# Designing a minibinder for the periplasmic mercury ion-binding protein

How can a small helical protein grip a surface built largely from short side chains? This site on the periplasmic mercury ion-binding protein offers cysteines, alanines and threonines where a loop meets a helix, with an isoleucine, lysines and tyrosines nearby. A binder has to cover nonpolar surface while compensating any polar groups it cuts off from water.

Target sequence: MKQLFLTTMLAIGVAAAQAAPQTVTLDVPGMTCAACPITVKKAISKVEGVNKVDVSYEKRQAVVTFDDAKATVQKLTQATENAGYPSTVKR

Starting binder, 91 residues: SIYFIHYYRKILKNYSNKDLRKLLKINIKLLKKLSKDDKEVKEAVKKEIKEAKKVLKEADKNPNDKKTKEKLITANTMLTESIIAVILIQA

Computed backbone of the complex, before any changes:
């Protein structure tokens, strides 16, 4: 009974580690209009694996949380570029 | 886009204050029409539209002022960018 609990807890831990999210900040200098952040948010949100998008008009930045098994930073910057808002990774 | 902003501002500098006022009225009406059915867009552009209307009132009082021309160019550029951004959301 004790070994079954230890084996189950170990298997749960391994599965959770494979789903760990990543967070990146993108500089988006072209967000110079009031509706621009909405377009950027929608473009990033369409990328498979994106969990959360926080866009700051004031900072000209998008903070993106994503599953790195499904998405890459290159896919995120390509999405903003295709929407007319080229971006670069901050860090 | 940053390249669009620089190019568009250069074009607008060749227009009279009278023509820039006419253009700003058109851009206000168009952005209101485009944003009316999307509550998130409507809220995002609300302050920008209010500022553009303020610029129109200032331009009516000071029609030949150089600072008025710069305000008219800036307001038209920002609204045009928002109009483009809203159109891109729908694409």
């Amino acid at each position: 009974m004790k070994q079954l609990f230890l084996t189950t807890m170990l298997a749960i831990g391994v599965a959770a580690a494979q789903a760990a999210p990543q967070t990146v900040t993108l500089d988006v200098p072209g967000m110079t209009c009031a509706a621009c952040p909405i377009t950027v948010k929608k473009a990033i949100s369409k990328v498979e694996g994106v969990n959360k998008v926080d866009v700051s008009y004031e900072k000209r930045q998008a903070v993106v949380t994503f599953d790195d098994a499904k998405a890459t930073v290159q896919k995120l910057t390509q999405a903003t570029e295709n929407a007319g808002y080229p971006s670069t990774v901050k860090r | 886009s940053i390249y669009f902003i620089h190019y568009y501002r250069k074009i607008l500098k060749n227009y009279s204050n009278k023509d820039l006022r006419k253009l700003l009225k058109i851009n206000i009406k168009l952005l209101k029409k485009l944003s009316k059915d999307d509550k998130e867009v409507k809220e995002a552009v609300k302050k920008e539209i209010k500022e553009a209307k303020k610029v129109l009132k200032e331009a009516d009082k000071n029609p030949n002022d150089k600072k008025t021309k710069e305000k008219l160019i800036t307001a038209n550029t920002m609204l045009t960018e928002s109009i483009i951004a809203v159109i891109l959301i729908q694409a």

All structures and outcomes here are computed predictions, untested by experiment. Each candidate is made from the incumbent, the best design so far, and compared with it.

## Candidate 1: E48->Y

Problem: What happens when tyrosine replaces this glutamate in binder helix 3?

Solution: The candidate is predicted to bind far worse. Binder E48 rests against target A34, whereas the tyrosine variant has no reliably modelled position on the target. A rigid ring may fit poorly here. The starting design remains the incumbent.

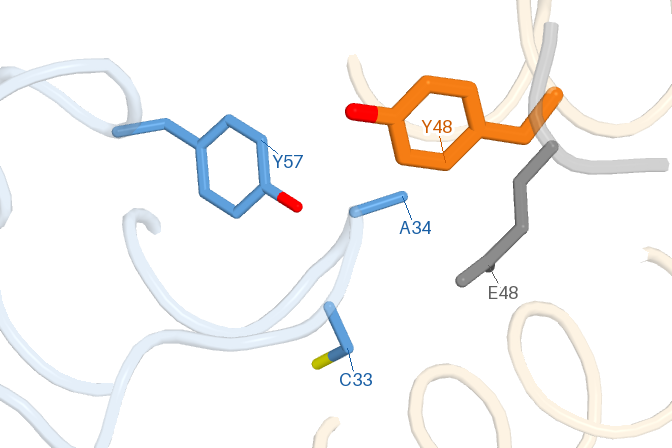
E48->Y with target C33, A34 and Y57, showing the old side chain in gray, the new in orange and target residues in blue. Throughout, dashed lines are the polar contacts of just the one model drawn; only those that persist from model to model count as bonds in the text.

## Candidate 2: A44->I

Problem: How does a larger, branched side chain fare at this helix 3 position?

Solution: The mutation is predicted to be harmful and is dropped. Binder A44 lies against target I38, and with isoleucine the docking becomes uncertain. The gap may hold little more than a methyl group.

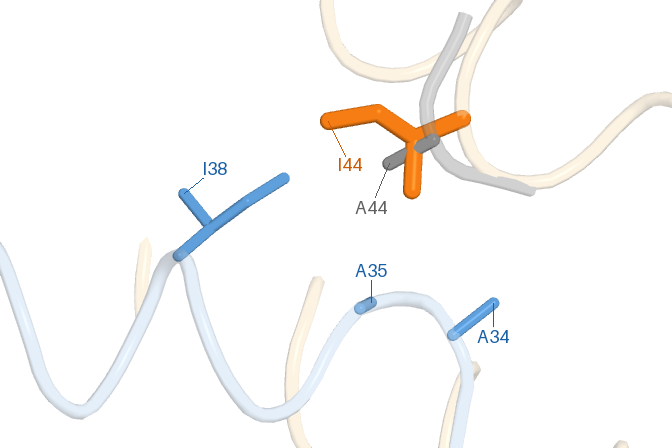
A44->I with target A34, A35 and I38.

## Candidate 3: V45->I

Problem: Does one extra carbon at the next position matter?

Solution: It is predicted to be harmless, with no gain, so the incumbent stays. Valine and isoleucine both merely graze target A34 and A35, which may explain the indifference.

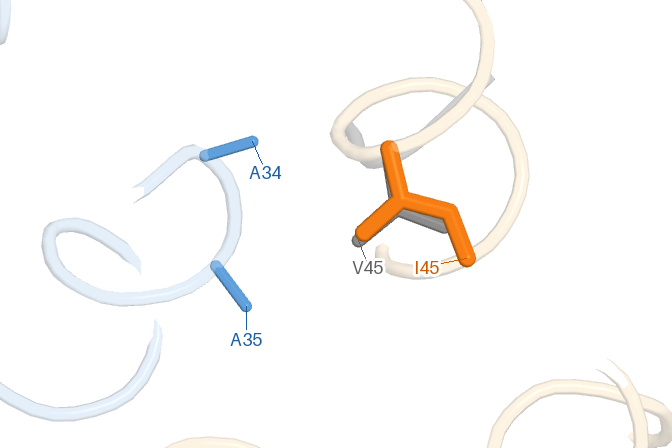
V45->I beside target A34 and A35.

## Candidate 4: I89->D

Problem: What follows from exchanging this helix 4 isoleucine for aspartate?

Solution: The candidate is predicted to bind worse. Binder I89 nestles against target I38, T39 and K42, while the aspartate variant cannot be placed with confidence. Despite the nearby lysine, this patch seems to prefer hydrocarbon to charge. I89 stays.

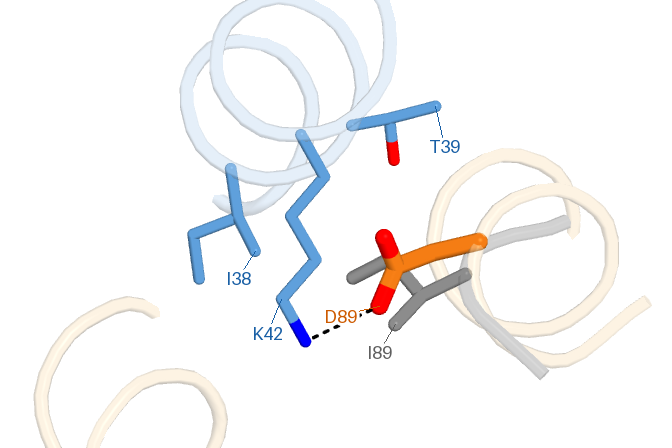
I89->D with target I38, T39 and K42.

## Candidate 5: E40->L, E48->F, A85->F

Problem: What do three hydrophobic replacements across helices 3 and 4 do?

Solution: Together they are predicted to be very harmful, and none is kept. In the incumbent, E40 touches target I38, E48 touches target A34, and A85 meets target A35 while its backbone hydrogen-bonds to target T39. The variant yields no dependable complex. Crowding by the rings is plausible, but no single mutation can be blamed.

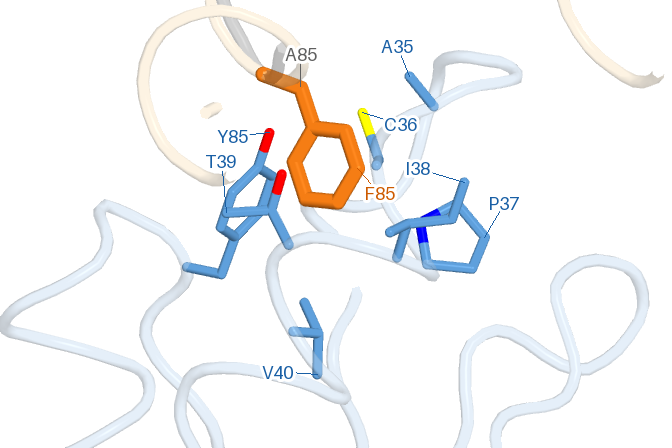
A85->F, overlaid on the incumbent's pose, with target residues including A35, C36, T39 and Y85.

## Candidate 6: L88->R

Problem: How does arginine compare with leucine here in helix 4?

Solution: This candidate is predicted to bind better and becomes the incumbent. Binder L88 only brushes target T39 and A83. R88 extends that light contact to target G84 and Y85, and binder A85 gains contact with target C36. A long polar side chain may suit this rim, where the target offers backbone carbonyls.

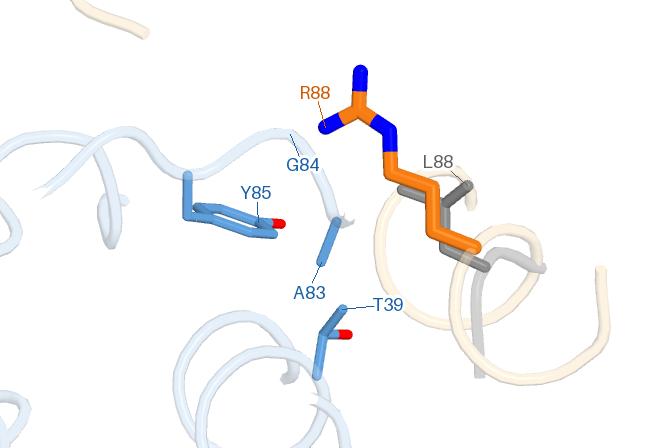
L88->R with target T39, A83, G84 and Y85.

## Candidate 7: A44->F

Problem: What does an aromatic ring do at binder position 44?

Solution: Phenylalanine is predicted to be harmful, so alanine stays. The ring keeps alanine's contact with target I38 and adds target P37, so the contacts alone do not explain the loss. Taken with the isoleucine result, it suggests that bulk here hinders the helix from seating.

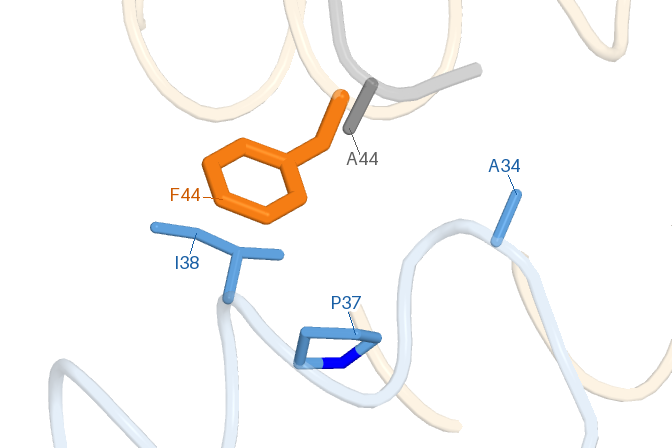
A44->F with target A34, P37 and I38.

## Candidate 8: R88->P

Problem: What if the new arginine becomes proline?

Solution: The variant is predicted to bind far worse, and R88 is retained. Arginine's glancing contacts with target T39, A83, G84 and Y85 disappear. Proline also lacks a backbone NH and probably distorts helix 4, which could account for so large a penalty.

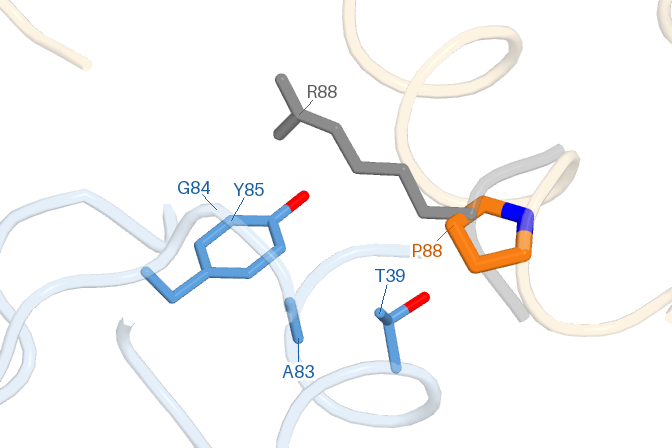
R88->P with target T39, A83, G84 and Y85.

## Candidate 9: V41->W

Problem: How does tryptophan fare in place of this helix 3 valine?

Solution: The candidate is predicted to bind about as well, leaving the incumbent in place. Binder V41 touches target I38, whereas W41 spreads over target A35, I38 and K42 and hydrogen-bonds to the A35 backbone. Meanwhile, binder I89 leaves target I38 for target A43 and K46. The gains and the rearrangement may cancel.

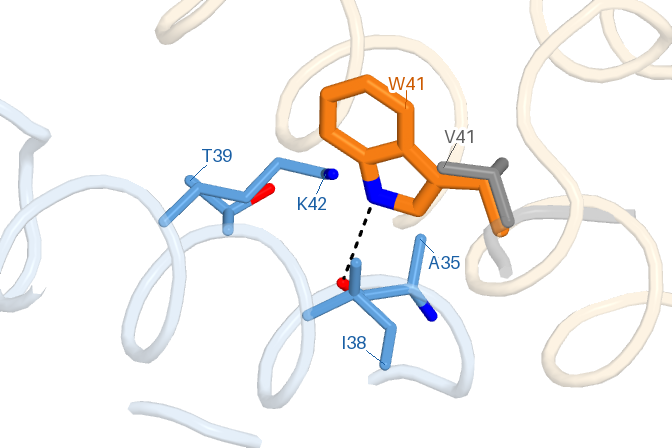
V41->W with target A35, I38, T39 and K42.

## Candidate 10: D38->P

Problem: What is the effect of proline in this binder loop?

Solution: It is predicted to be very harmful and is discarded. Binder D38 forms a salt bridge with target K42, while proline makes no lasting contact. Binder E40 also loses its salt bridge to target K41, and binder I5 leaves target T32. Lost charge pairing and an altered loop shape may both contribute.

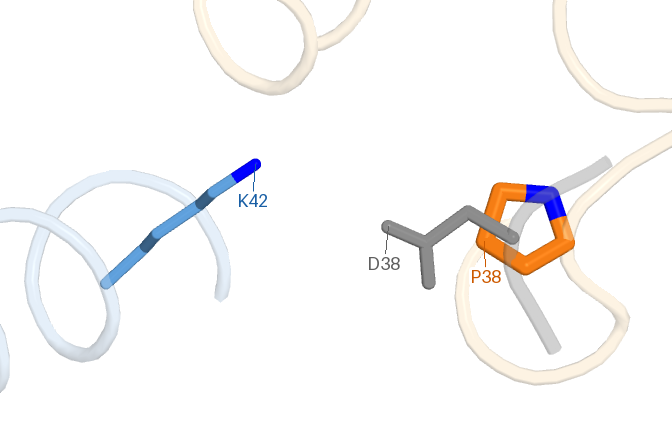
D38->P beside target K42.

## Candidate 11: E81->V

Problem: What results when valine replaces this helix 4 glutamate?

Solution: This design is predicted to bind far worse, so E81 stays. Glutamate hydrogen-bonds to target T32 and lies against target C33, and valine keeps only the latter contact. Binder S82 also loses its hydrogen bonds to the backbone of target A34 and A35, and binder E48 leaves target A34. E81 appears to help align its neighbors.

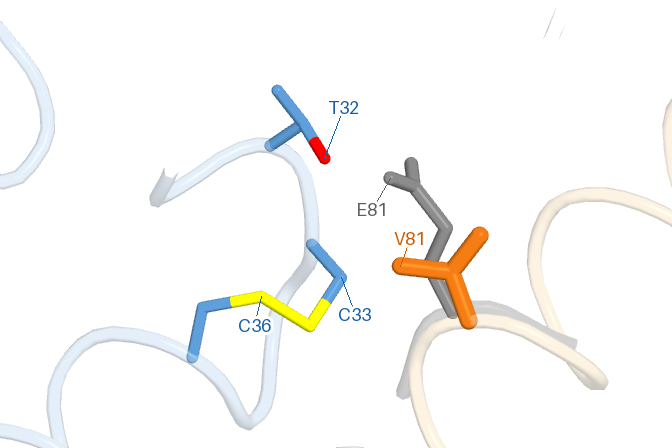
E81->V with target T32, C33 and C36.

## Candidate 12: S82->F

Problem: How does phenylalanine compare with the adjacent serine in helix 4?

Solution: The swap is predicted to be very harmful and is not kept. Binder S82 hydrogen-bonds to the backbone of target A34 and A35, at the start of a helix. With phenylalanine, no convincing arrangement emerges. The ring lacks a hydroxyl and is probably too large.

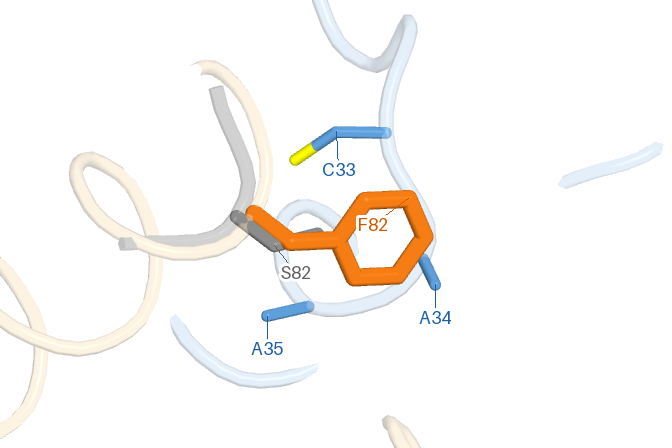
S82->F, overlaid on the incumbent's pose, with target C33, A34 and A35.

## Candidate 13: I2->A, A85->N, Q90->L

Problem: What comes of one mutation near the N-terminus and two in helix 4?

Solution: The combination is predicted to be helpful, and all three enter the incumbent. Binder A85 touches target A35 and C36 and hydrogen-bonds through its backbone to target T39. N85 still touches target A35 and hydrogen-bonds to target T39 and Y85. Binder positions 2 and 90 make no persistent contact before or after.

Elsewhere, binder E48 gains a hydrogen bond to the backbone of target A34, and binder E81 gains one to target Y85 along with contact to target C36. Binder E40 loses its salt bridge to target K41, and binder V41 and I89 loosen from target I38 and T39, respectively. The polar network around asparagine is a plausible cause of the gain, but no mutation is isolated.

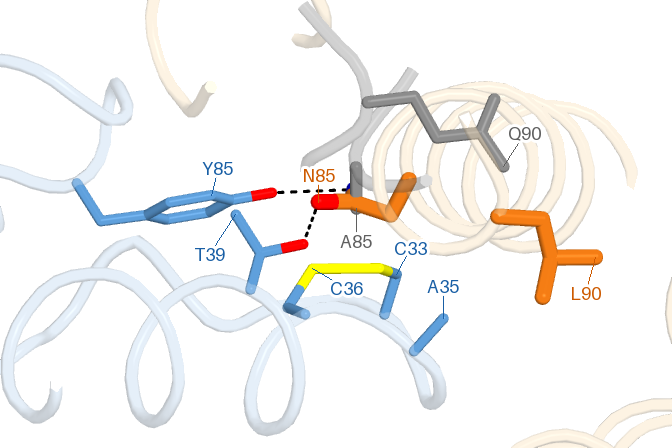
A85->N and Q90->L with target C33, A35, C36, T39 and Y85.

## Candidate 14: V41->I

Problem: What does a modest enlargement at binder position 41 do?

Solution: Isoleucine is predicted to be harmless but no better, and valine stays. Each only skims target I38. As with tryptophan, the position seems tolerant of hydrophobic size.

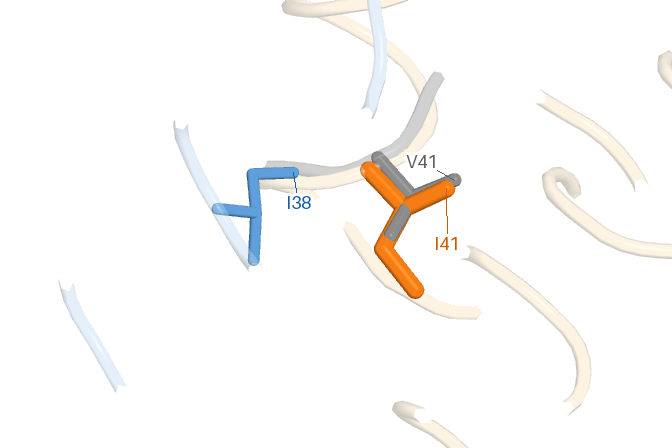
V41->I beside target I38.

## Candidate 15: I5->P

Problem: How does proline fare early in helix 1?

Solution: The candidate is predicted to bind better and takes over as incumbent. Binder I5 has no stable target contact at this stage, and P5 only grazes target T32. However, the backbone of binder S1 now hydrogen-bonds to target Y85, and that of binder A2 to the backbone of target G84. Binder E40 regains its salt bridge to target K41. Proline may steer the N-terminus toward the target.

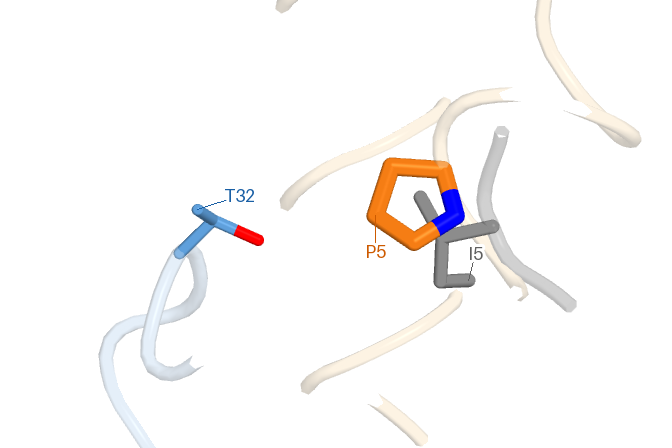
I5->P beside target T32.

## Candidate 16: S1->M, E81->H, S82->K

Problem: What happens when the first residue changes along with two neighbors in helix 4?

Solution: The set is predicted to be very harmful, and the incumbent stands. Binder S1 hydrogen-bonds to target Y85, binder E81 to target T32 and Y85, and binder S82 to the backbone of target A34 and A35. The variant's placement is unresolved. Earlier single mutations cast suspicion on positions 81 and 82, though the effects cannot be separated.

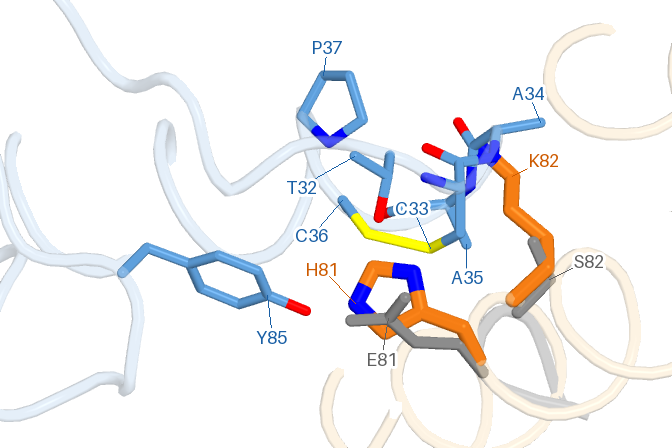
E81->H and S82->K, overlaid on the incumbent's pose, with target T32 through P37 and Y85.

## Candidate 17: P5->R, S82->M, V86->F

Problem: How do three larger side chains in helices 1 and 4 fare?

Solution: This candidate is predicted to bind far worse and is set aside. Binder P5 and V86 lightly touch target T32 and A35, respectively, while S82 meets target C33 and bonds to the adjoining backbone. No trustworthy docking remains after mutation. Losing the serine hydroxyl fits every replacement at position 82, but the other mutations may contribute.

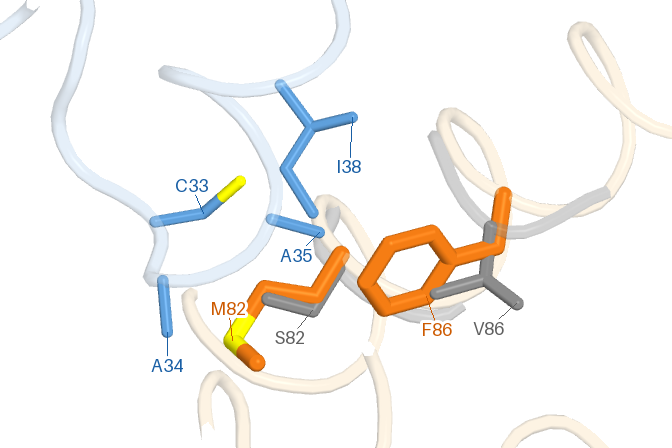
S82->M and V86->F, overlaid on the incumbent's pose, with target C33, A34, A35 and I38.

## What this target wants from a binder

The overall best is candidate 15, which carries I2->A, I5->P, A85->N, L88->R and Q90->L. It is predicted to bind far better than the start, with a confidently modelled interface.

Final sequence: SAYFPHYYRKILKNYSNKDLRKLLKINIKLLKKLSKDDKEVKEAVKKEIKEAKKVLKEADKNPNDKKTKEKLITANTMLTESIINVIRILA

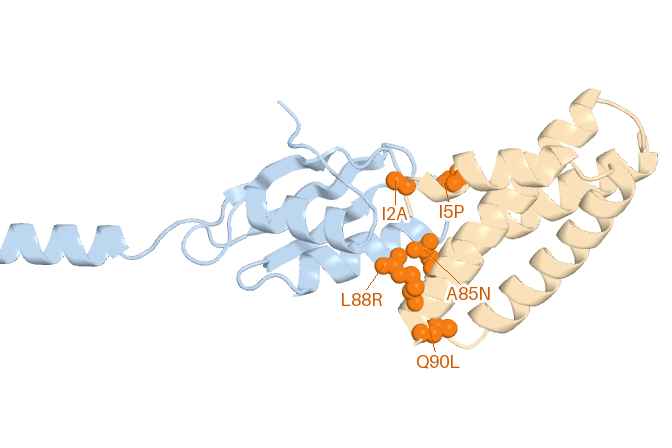
The final complex, with the target in pale blue, the binder in pale orange and side chains that differ from the start as orange spheres.

The predictions favor a polar center on binder helix 4. Glutamate at 81 hydrogen-bonds to target T32 and Y85, and a small serine at 82 bonds to the backbone of target A34 and A35. Asparagine at 85, assessed only in combination, reaches target T39 and Y85. Further along, arginine at 88 bonds to the backbone of target A83 in the final model, and hydrophobic isoleucine at 89 covers target I38 and K42.

In and near helix 3, they favor a small alanine at 44 against target I38, glutamate at 48 against target A34, and acidic residues at 38 and 40 near the target's lysines. Binder positions 41 and 45 tolerate the hydrophobic replacements tried.

Proline is favored at binder position 5, where it accompanies new N-terminal hydrogen bonds, but disfavored at 38 and 88. The predictions also argue against bulk at 44 and 82, aromatic rings at 48, aspartate at 89 and giving up the glutamate at 81.